# Reading an antibody interface on YybR

The target is YybR, a putative helix-turn-helix transcriptional regulator from Bacteroidota, and the sequence may be one domain of it. The site is mostly helical, mixing aromatic and charged side chains.

Target sequence: MKTEGLAAENKICPLEIAVNSISGKWKVPIVWQINEGKKRPSEFLKGIGKVDRRVLNKQLSEMIEDGILTKKSFNELPPRVEYSLTEIGEKLVEILWQLNDWGKLLIPEKE

Starting antibody Fv: VH: EVQLVESGGGLVQPGGSLRLSCAASEFLSSSQPMSWVRQAPGKGLEWVSVIAGESYIYYADSVKGRFTISRDSSKNTLYLQMNSLRAEDTAVYYCARVLFDIGLAYWGQGTLVTVSS VL: DIQMTQPPSPLFASVGDRVTITCRASQSVYDDLAWYQQKPGKAPKLLIYKADTLESGVPSRFSGSGSETEFTLTISSLQPDDFATYYCQQYFNHPWTFGQGTKVEIK

The predicted pose of the binder on its target:
């Protein structure tokens, strides 16, 4: 028979959570730019290129919700918003360097 | 701009040890890659090592097993522990900041290590 | 390891000359190639990255071209400040490697 209550709690897949946390066209590029010291959207978006603002804002919000980024708002004129990596976000950057090296193995060979 | 200052160079006998330091003028998180590059007198540049965080660490074959790269983000400082030094390790040692898709974007002025009897 | 080969030094040139320095990789590094300038007693300075992108503050007379295994640094009109040693470097795979350098000297 079913074990009561506790069996359902063991359906968590950390790898699936990790893959989902970096999904989206802009998340990895934004993390790279912030890691390089860019804090304001005007700064890190220059390195990324053309962006749908609704998609960008959604992906920034998702990274904040996942604990990868923090956002600090300054009550200035004009308003200033800065993003920073969290400790979890810094760990993600380490992993992304390794993932980038692995991705180089997937580049198709020519001739 | 980020300024980098190396220190800890000097004269050491073969088989000896030295620890180099690189202080950064601005906070650099541990995940931001830092590298050591060396240049023997009158010779070209040779990449030595890179570190980003705790697990992204690579060495040139010529120093692997003898040199250890590390950093202390609380002190904003990069280190190179050099053990079992050889005459061919004589060089100016530069620290440099690595930027994604760019390479070695910012360099220190270097510190001289001389290995001789 | 990916070997980077540059022409033998020195390369003699006069102010106003068009100077071309080549760099060859032993296997494809795609576009992950940088060029550095170094003057005696100074640290190297980044000029070009991703094969053809000029670093901020670098004069427009410098340009880079090539991909895969063959790369070129060009100085369109050599200035007195440009007498230096130039290194190519691949950052595609570890270990990262430099060419041996090409010194541009006054003719």

H: and L: mark the antibody's heavy and light chains, each numbered sequentially; unprefixed residues belong to the target. Every structure and binding outcome here comes from computation rather than experiment. Each variant is built on and compared with the template, the best design so far.

## 1. H:Pro33 to Tyr

H:Pro33, in CDR-H1, rests against Trp97. Does this swap impair predicted binding?

Prediction: No, it is preserved, and the template stays. Tyrosine also meets Trp97, while H:Ser55 loses its backbone hydrogen bond to Gln98. The larger ring seems to offer no net benefit.

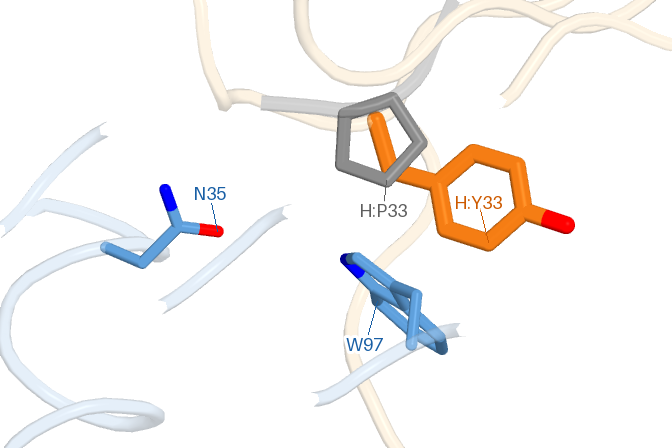
H:Pro33 to Tyr beside Asn35 and Trp97, with the old side chain gray, the new one orange and target residues blue. In every panel, a dashed line is a polar contact in that particular model; the discussion ignores those that don't recur across predictions.

## 2. H:Gln32 to Lys and H:Pro33 to Tyr

In CDR-H1, H:Gln32 lies against Asn35 and hydrogen-bonds to its backbone, while H:Pro33 contacts Trp97. True or false: these swaps change predicted binding very little.

Prediction: True, so neither is kept. Lysine retains the hydrogen bond but not the packing, and tyrosine again meets Trp97. Either donor can apparently serve the Asn35 backbone.

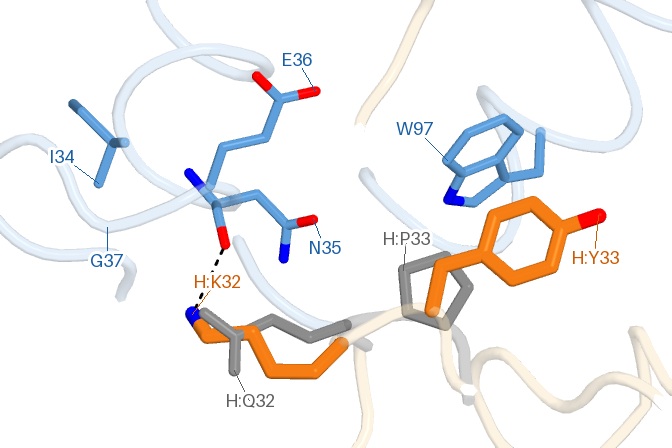
H:Gln32 to Lys and H:Pro33 to Tyr, with Asn35, Glu36 and Trp97 among the target residues shown.

## 3. H:Gly53 to Ser and H:Tyr58 to Pro

These CDR-H2 residues only graze Glu94 and Asp101, respectively. Where does the variant land relative to the template?

Prediction: Far below it, with no reliable bound structure. Losing glycine's flexibility or adding proline's rigidity could distort the loop, but the two effects cannot be separated.

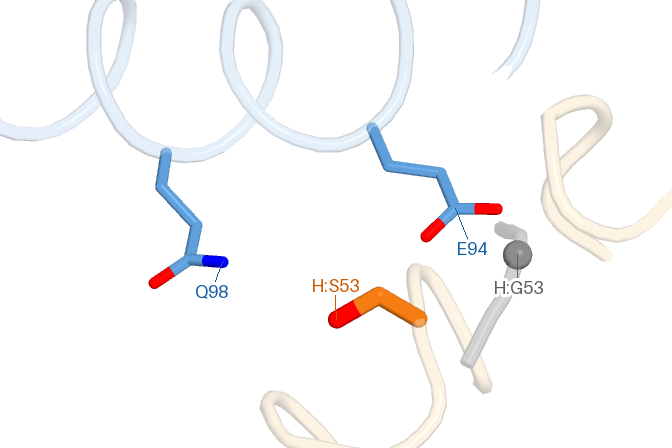
H:Gly53 to Ser near Glu94 and Gln98.

## 4. H:Tyr56 to His and H:Leu99 to Tyr

H:Tyr56, in CDR-H2, lies against Trp97, Gln98 and Asp101, hydrogen-bonding to the last. H:Leu99, in CDR-H3, contacts Glu36. Is this variant expected to outperform the template?

Prediction: No, it underperforms badly and yields no trustworthy binding arrangement. Histidine may be too short to replace tyrosine, or the new CDR-H3 ring may crowd Glu36.

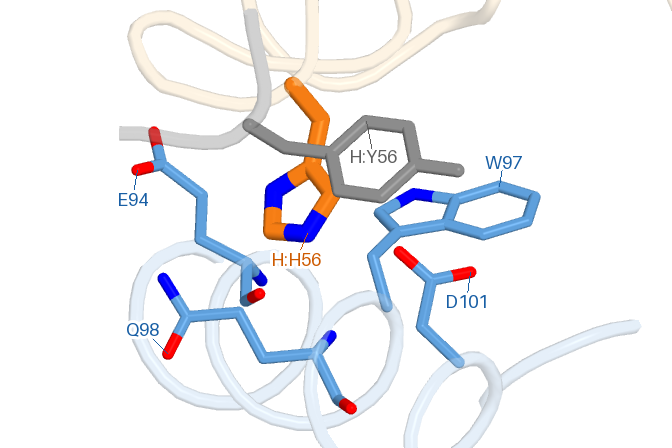
H:Tyr56 to His with Glu94, Trp97, Gln98 and Asp101.

## 5. H:Ser55 to Thr and L:Tyr30 to Asp

H:Ser55, in CDR-H2, hydrogen-bonds to Glu94 through its hydroxyl and to Glu94 and Gln98 through its backbone. L:Tyr30, in CDR-L1, leans on Ile107. Is predicted binding impaired?

Prediction: Not at all; it is enhanced, and both swaps enter the template. Threonine keeps the Glu94 bonds but loses the backbone bond to Gln98, and aspartate hardly reaches Ile107. These contacts do not explain the gain.

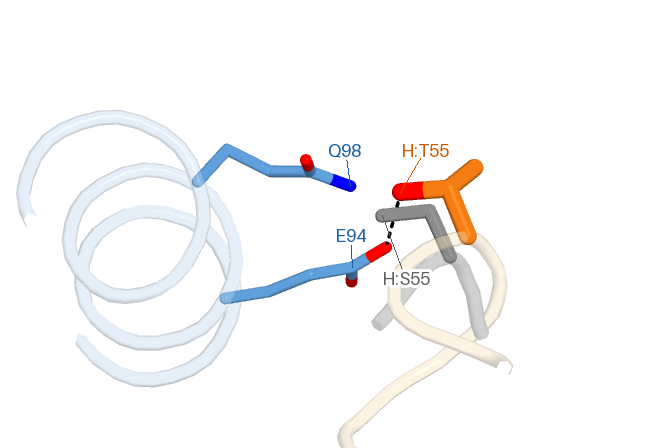
H:Ser55 to Thr next to Glu94 and Gln98.

## 6. H:Pro33 to Ala

H:Pro33 still sits against Trp97. True or false: alanine here leaves predicted binding much the same.

Prediction: False; binding improves, and the swap is carried forward. Alanine keeps the contact, and H:Ala52 now reaches Trp97 too. H:Arg97 gains a hydrogen bond to the Asn35 backbone, while H:Phe100 loses its backbone bond to Glu36. Since tyrosine brought no gain, a small side chain may let the loops settle around Trp97.

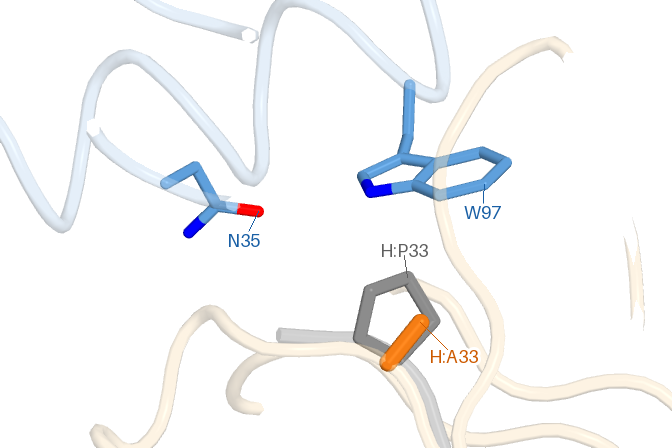
H:Pro33 to Ala alongside Asn35 and Trp97.

## 7. H:Tyr56 to Phe and H:Phe100 to Met

H:Tyr56 spans Trp97, Gln98 and Asp101, and H:Phe100, in CDR-H3, nestles against Trp32, Trp97 and Asn100. Where does this variant land?

Prediction: Below the template. H:Phe56, lacking a hydroxyl, loses both the hydrogen bond and the packing with Asp101, a plausible cause. Methionine keeps the same partners, though it may fit the tryptophans less well than a ring.

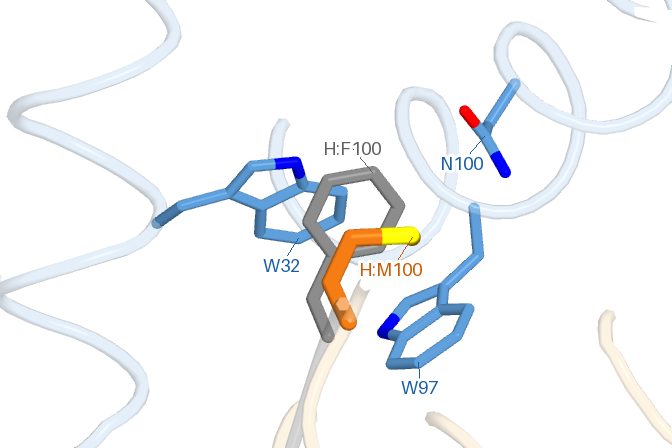
H:Phe100 to Met among Trp32, Trp97 and Asn100.

## 8. H:Ala52 to Val and H:Ile102 to Gln

H:Ala52, in CDR-H2, contacts Trp97, while H:Ile102, in CDR-H3, just brushes Glu36. Is it correct that this variant is expected to beat the template?

Prediction: Correct, and it becomes the template. Valine stays against Trp97, L:Trp96 joins it, and glutamine hydrogen-bonds to Glu36. H:Ser31 gains a backbone bond to Asn35, although hydrogen bonds to Glu90 and Lys104 are lost. Snugger packing and a polar partner for Glu36 may both contribute.

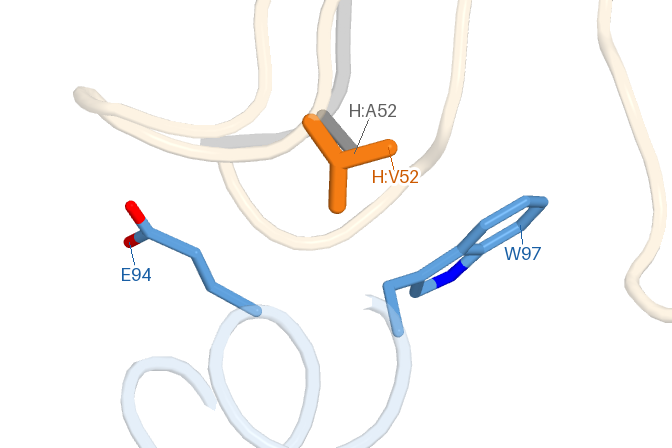
H:Ala52 to Val near Glu94 and Trp97.

## 9. H:Gly53 to Val and L:Tyr91 to Ala

H:Gly53 skims Glu94, and L:Tyr91, in CDR-L3, skims Lys104. Do these swaps impair predicted binding?

Prediction: Yes, severely, even though valine presses against Glu94 and alanine's backbone hydrogen-bonds to Lys104. Both variants replacing H:Gly53 fare badly, suggesting that the loop needs glycine, but each carries a second swap.

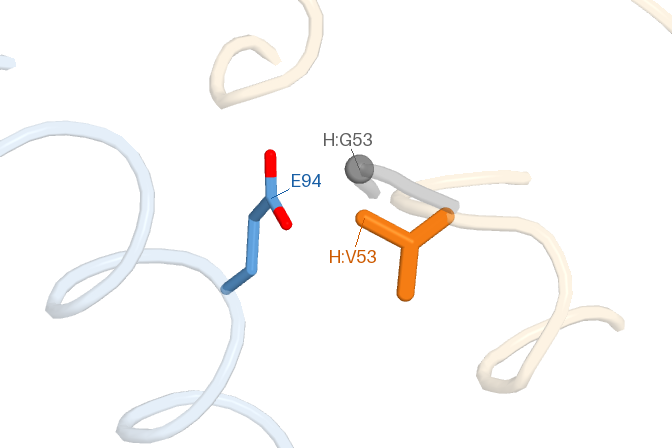
H:Gly53 to Val beside Glu94.

## 10. H:Tyr58 to His and L:Phe92 to Trp

H:Tyr58 lightly touches Asp101. L:Phe92, in CDR-L3, lies against Lys104 and Ile107, with a backbone hydrogen bond to Lys104. True or false: predicted binding changes very little.

Prediction: True, and the template stands. Histidine remains marginal and tryptophan reproduces phenylalanine's contacts, so either ring seems to suit L:92.

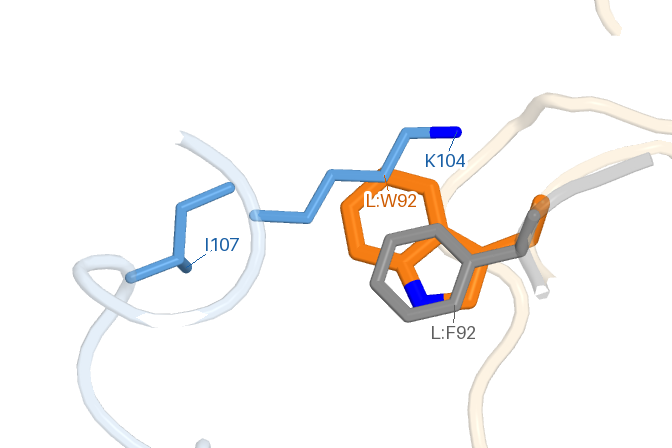
L:Phe92 to Trp with Lys104 and Ile107.

## 11. L:Thr53 to Asn and L:Phe92 to Trp

L:Thr53, in CDR-L2, has no lasting target contact, while L:Phe92 covers Lys104 and Ile107. Where does this variant land?

Prediction: On par, so the template is unchanged. Asparagine also stays clear of the target, and tryptophan finds no new partner, which probably explains the tie.

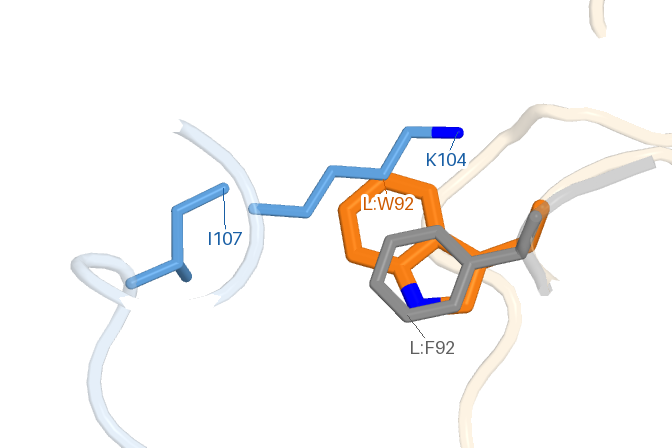
L:Phe92 to Trp next to Lys104 and Ile107.

## 12. H:Asp101 to Gly and L:Phe92 to Trp

H:Asp101, in CDR-H3, makes no consistent target contact; L:Phe92 meets Lys104 and Ile107. Is this variant expected to outperform the template?

Prediction: No, performance is on par, and neither swap is kept. Glycine stays out of contact and tryptophan behaves as before. H:Ser29 and H:Ser31 regain hydrogen bonds to Glu90 while H:Gln32 loses its bond to Asn35, perhaps an even trade.

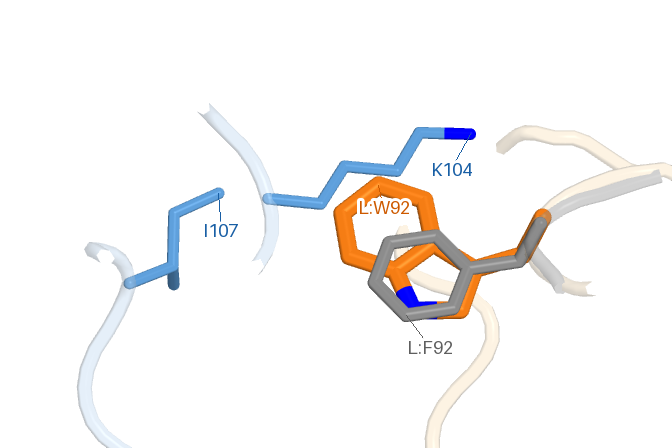
L:Phe92 to Trp, shown with Lys104 and Ile107.

## 13. H:Val52 to Tyr

H:Val52 sits against Trp97. Does tyrosine impair predicted binding?

Prediction: Yes, it is impaired. Tyrosine still touches Trp97, but L:Trp96 no longer does. H:Thr55 loses a hydrogen bond to Gln98, and H:Tyr56 packs against Glu94 instead of Asp101. The ring probably displaces its neighbors.

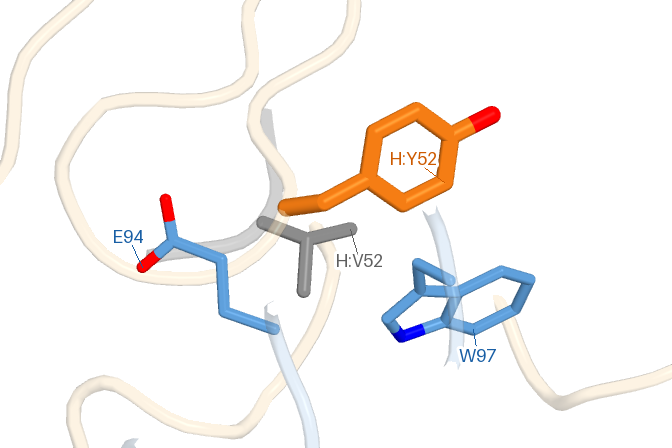
H:Val52 to Tyr with Glu94 and Trp97.

## 14. H:Val52 to Ile

Isoleucine adds one carbon to this Trp97 contact. True or false: predicted binding changes very little.

Prediction: False; it deteriorates sharply. Isoleucine reaches Trp97, but the same neighboring contacts disappear as with tyrosine. Room beyond valine seems limited, although neither size nor the contacts explain why isoleucine does worse than tyrosine.

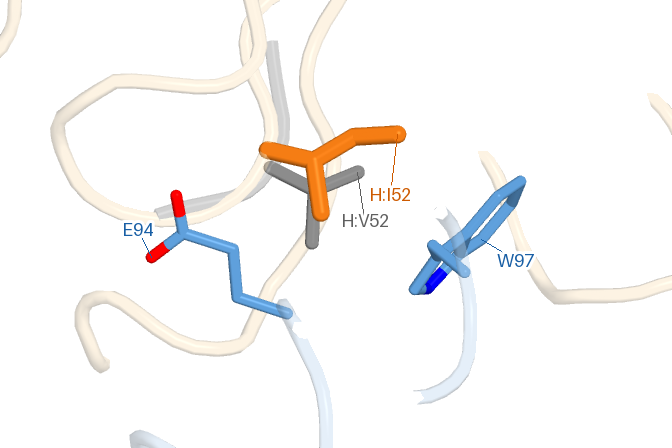
H:Val52 to Ile beside Glu94 and Trp97.

## 15. H:Ser31 to Arg and H:Glu54 to Asp

H:Ser31, in CDR-H1, hydrogen-bonds to Asn35 and fits against Glu90 and Val93. H:Glu54, in CDR-H2, makes a backbone hydrogen bond to Glu94. Where does this variant land?

Prediction: Below the template. Arginine forms a salt bridge with Glu94 and contacts Glu90 and Lys91, but gives up Asn35 and Val93. Aspartate keeps the backbone bond while bringing negative charge close to Glu94. Either the lost contacts or the repulsion could outweigh the salt bridge.

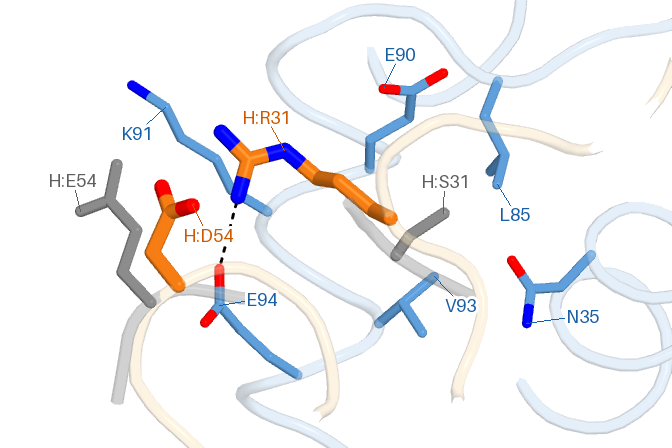
H:Ser31 to Arg and H:Glu54 to Asp, with Asn35, Glu90, Lys91, Val93 and Glu94 among the target residues shown.

## What YybR asks of a binder

Variant 8 is the best overall, with a confidently modelled interface and far better predicted binding than the start. It carries H:Pro33 to Ala, H:Ala52 to Val, H:Ser55 to Thr, H:Ile102 to Gln and L:Tyr30 to Asp.

Final sequence: VH: EVQLVESGGGLVQPGGSLRLSCAASEFLSSSQAMSWVRQAPGKGLEWVSVIVGETYIYYADSVKGRFTISRDSSKNTLYLQMNSLRAEDTAVYYCARVLFDQGLAYWGQGTLVTVSS VL: DIQMTQPPSPLFASVGDRVTITCRASQSVDDDLAWYQQKPGKAPKLLIYKADTLESGVPSRFSGSGSETEFTLTISSLQPDDFATYYCQQYFNHPWTFGQGTKVEIK

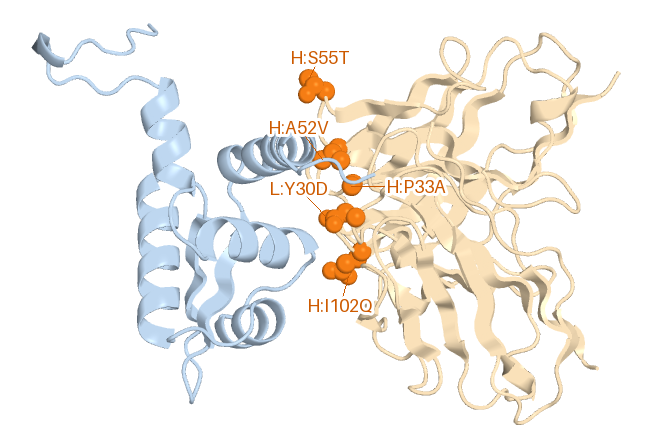
The final complex, with the target pale blue, the binder pale orange and side chains that differ from the start as orange spheres.

The predictions favor enclosing Trp97 with compact side chains at H:Ala33, H:Val52 and H:Val98, and aromatic ones at H:Tyr56, H:Phe100 and L:Trp96. Of these, only alanine's benefit is shown by a lone swap.

Around that core, they favor hydrogen-bonding partners: H:Ser31 and H:Gln32 for Asn35, H:Gln102 for Glu36, H:Thr55 for Glu94 and Gln98, and the H:Tyr56 hydroxyl for Asp101. Lys104 pairs with the acidic L:Asp32 and, together with Ile107, accepts phenylalanine or tryptophan at L:92.

The predictions argue against enlarging H:Val52. Less certainly, because the swaps come in pairs, they discourage replacing H:Gly53, H:Tyr56 or H:Ser31, and bringing negative charge close to Glu94.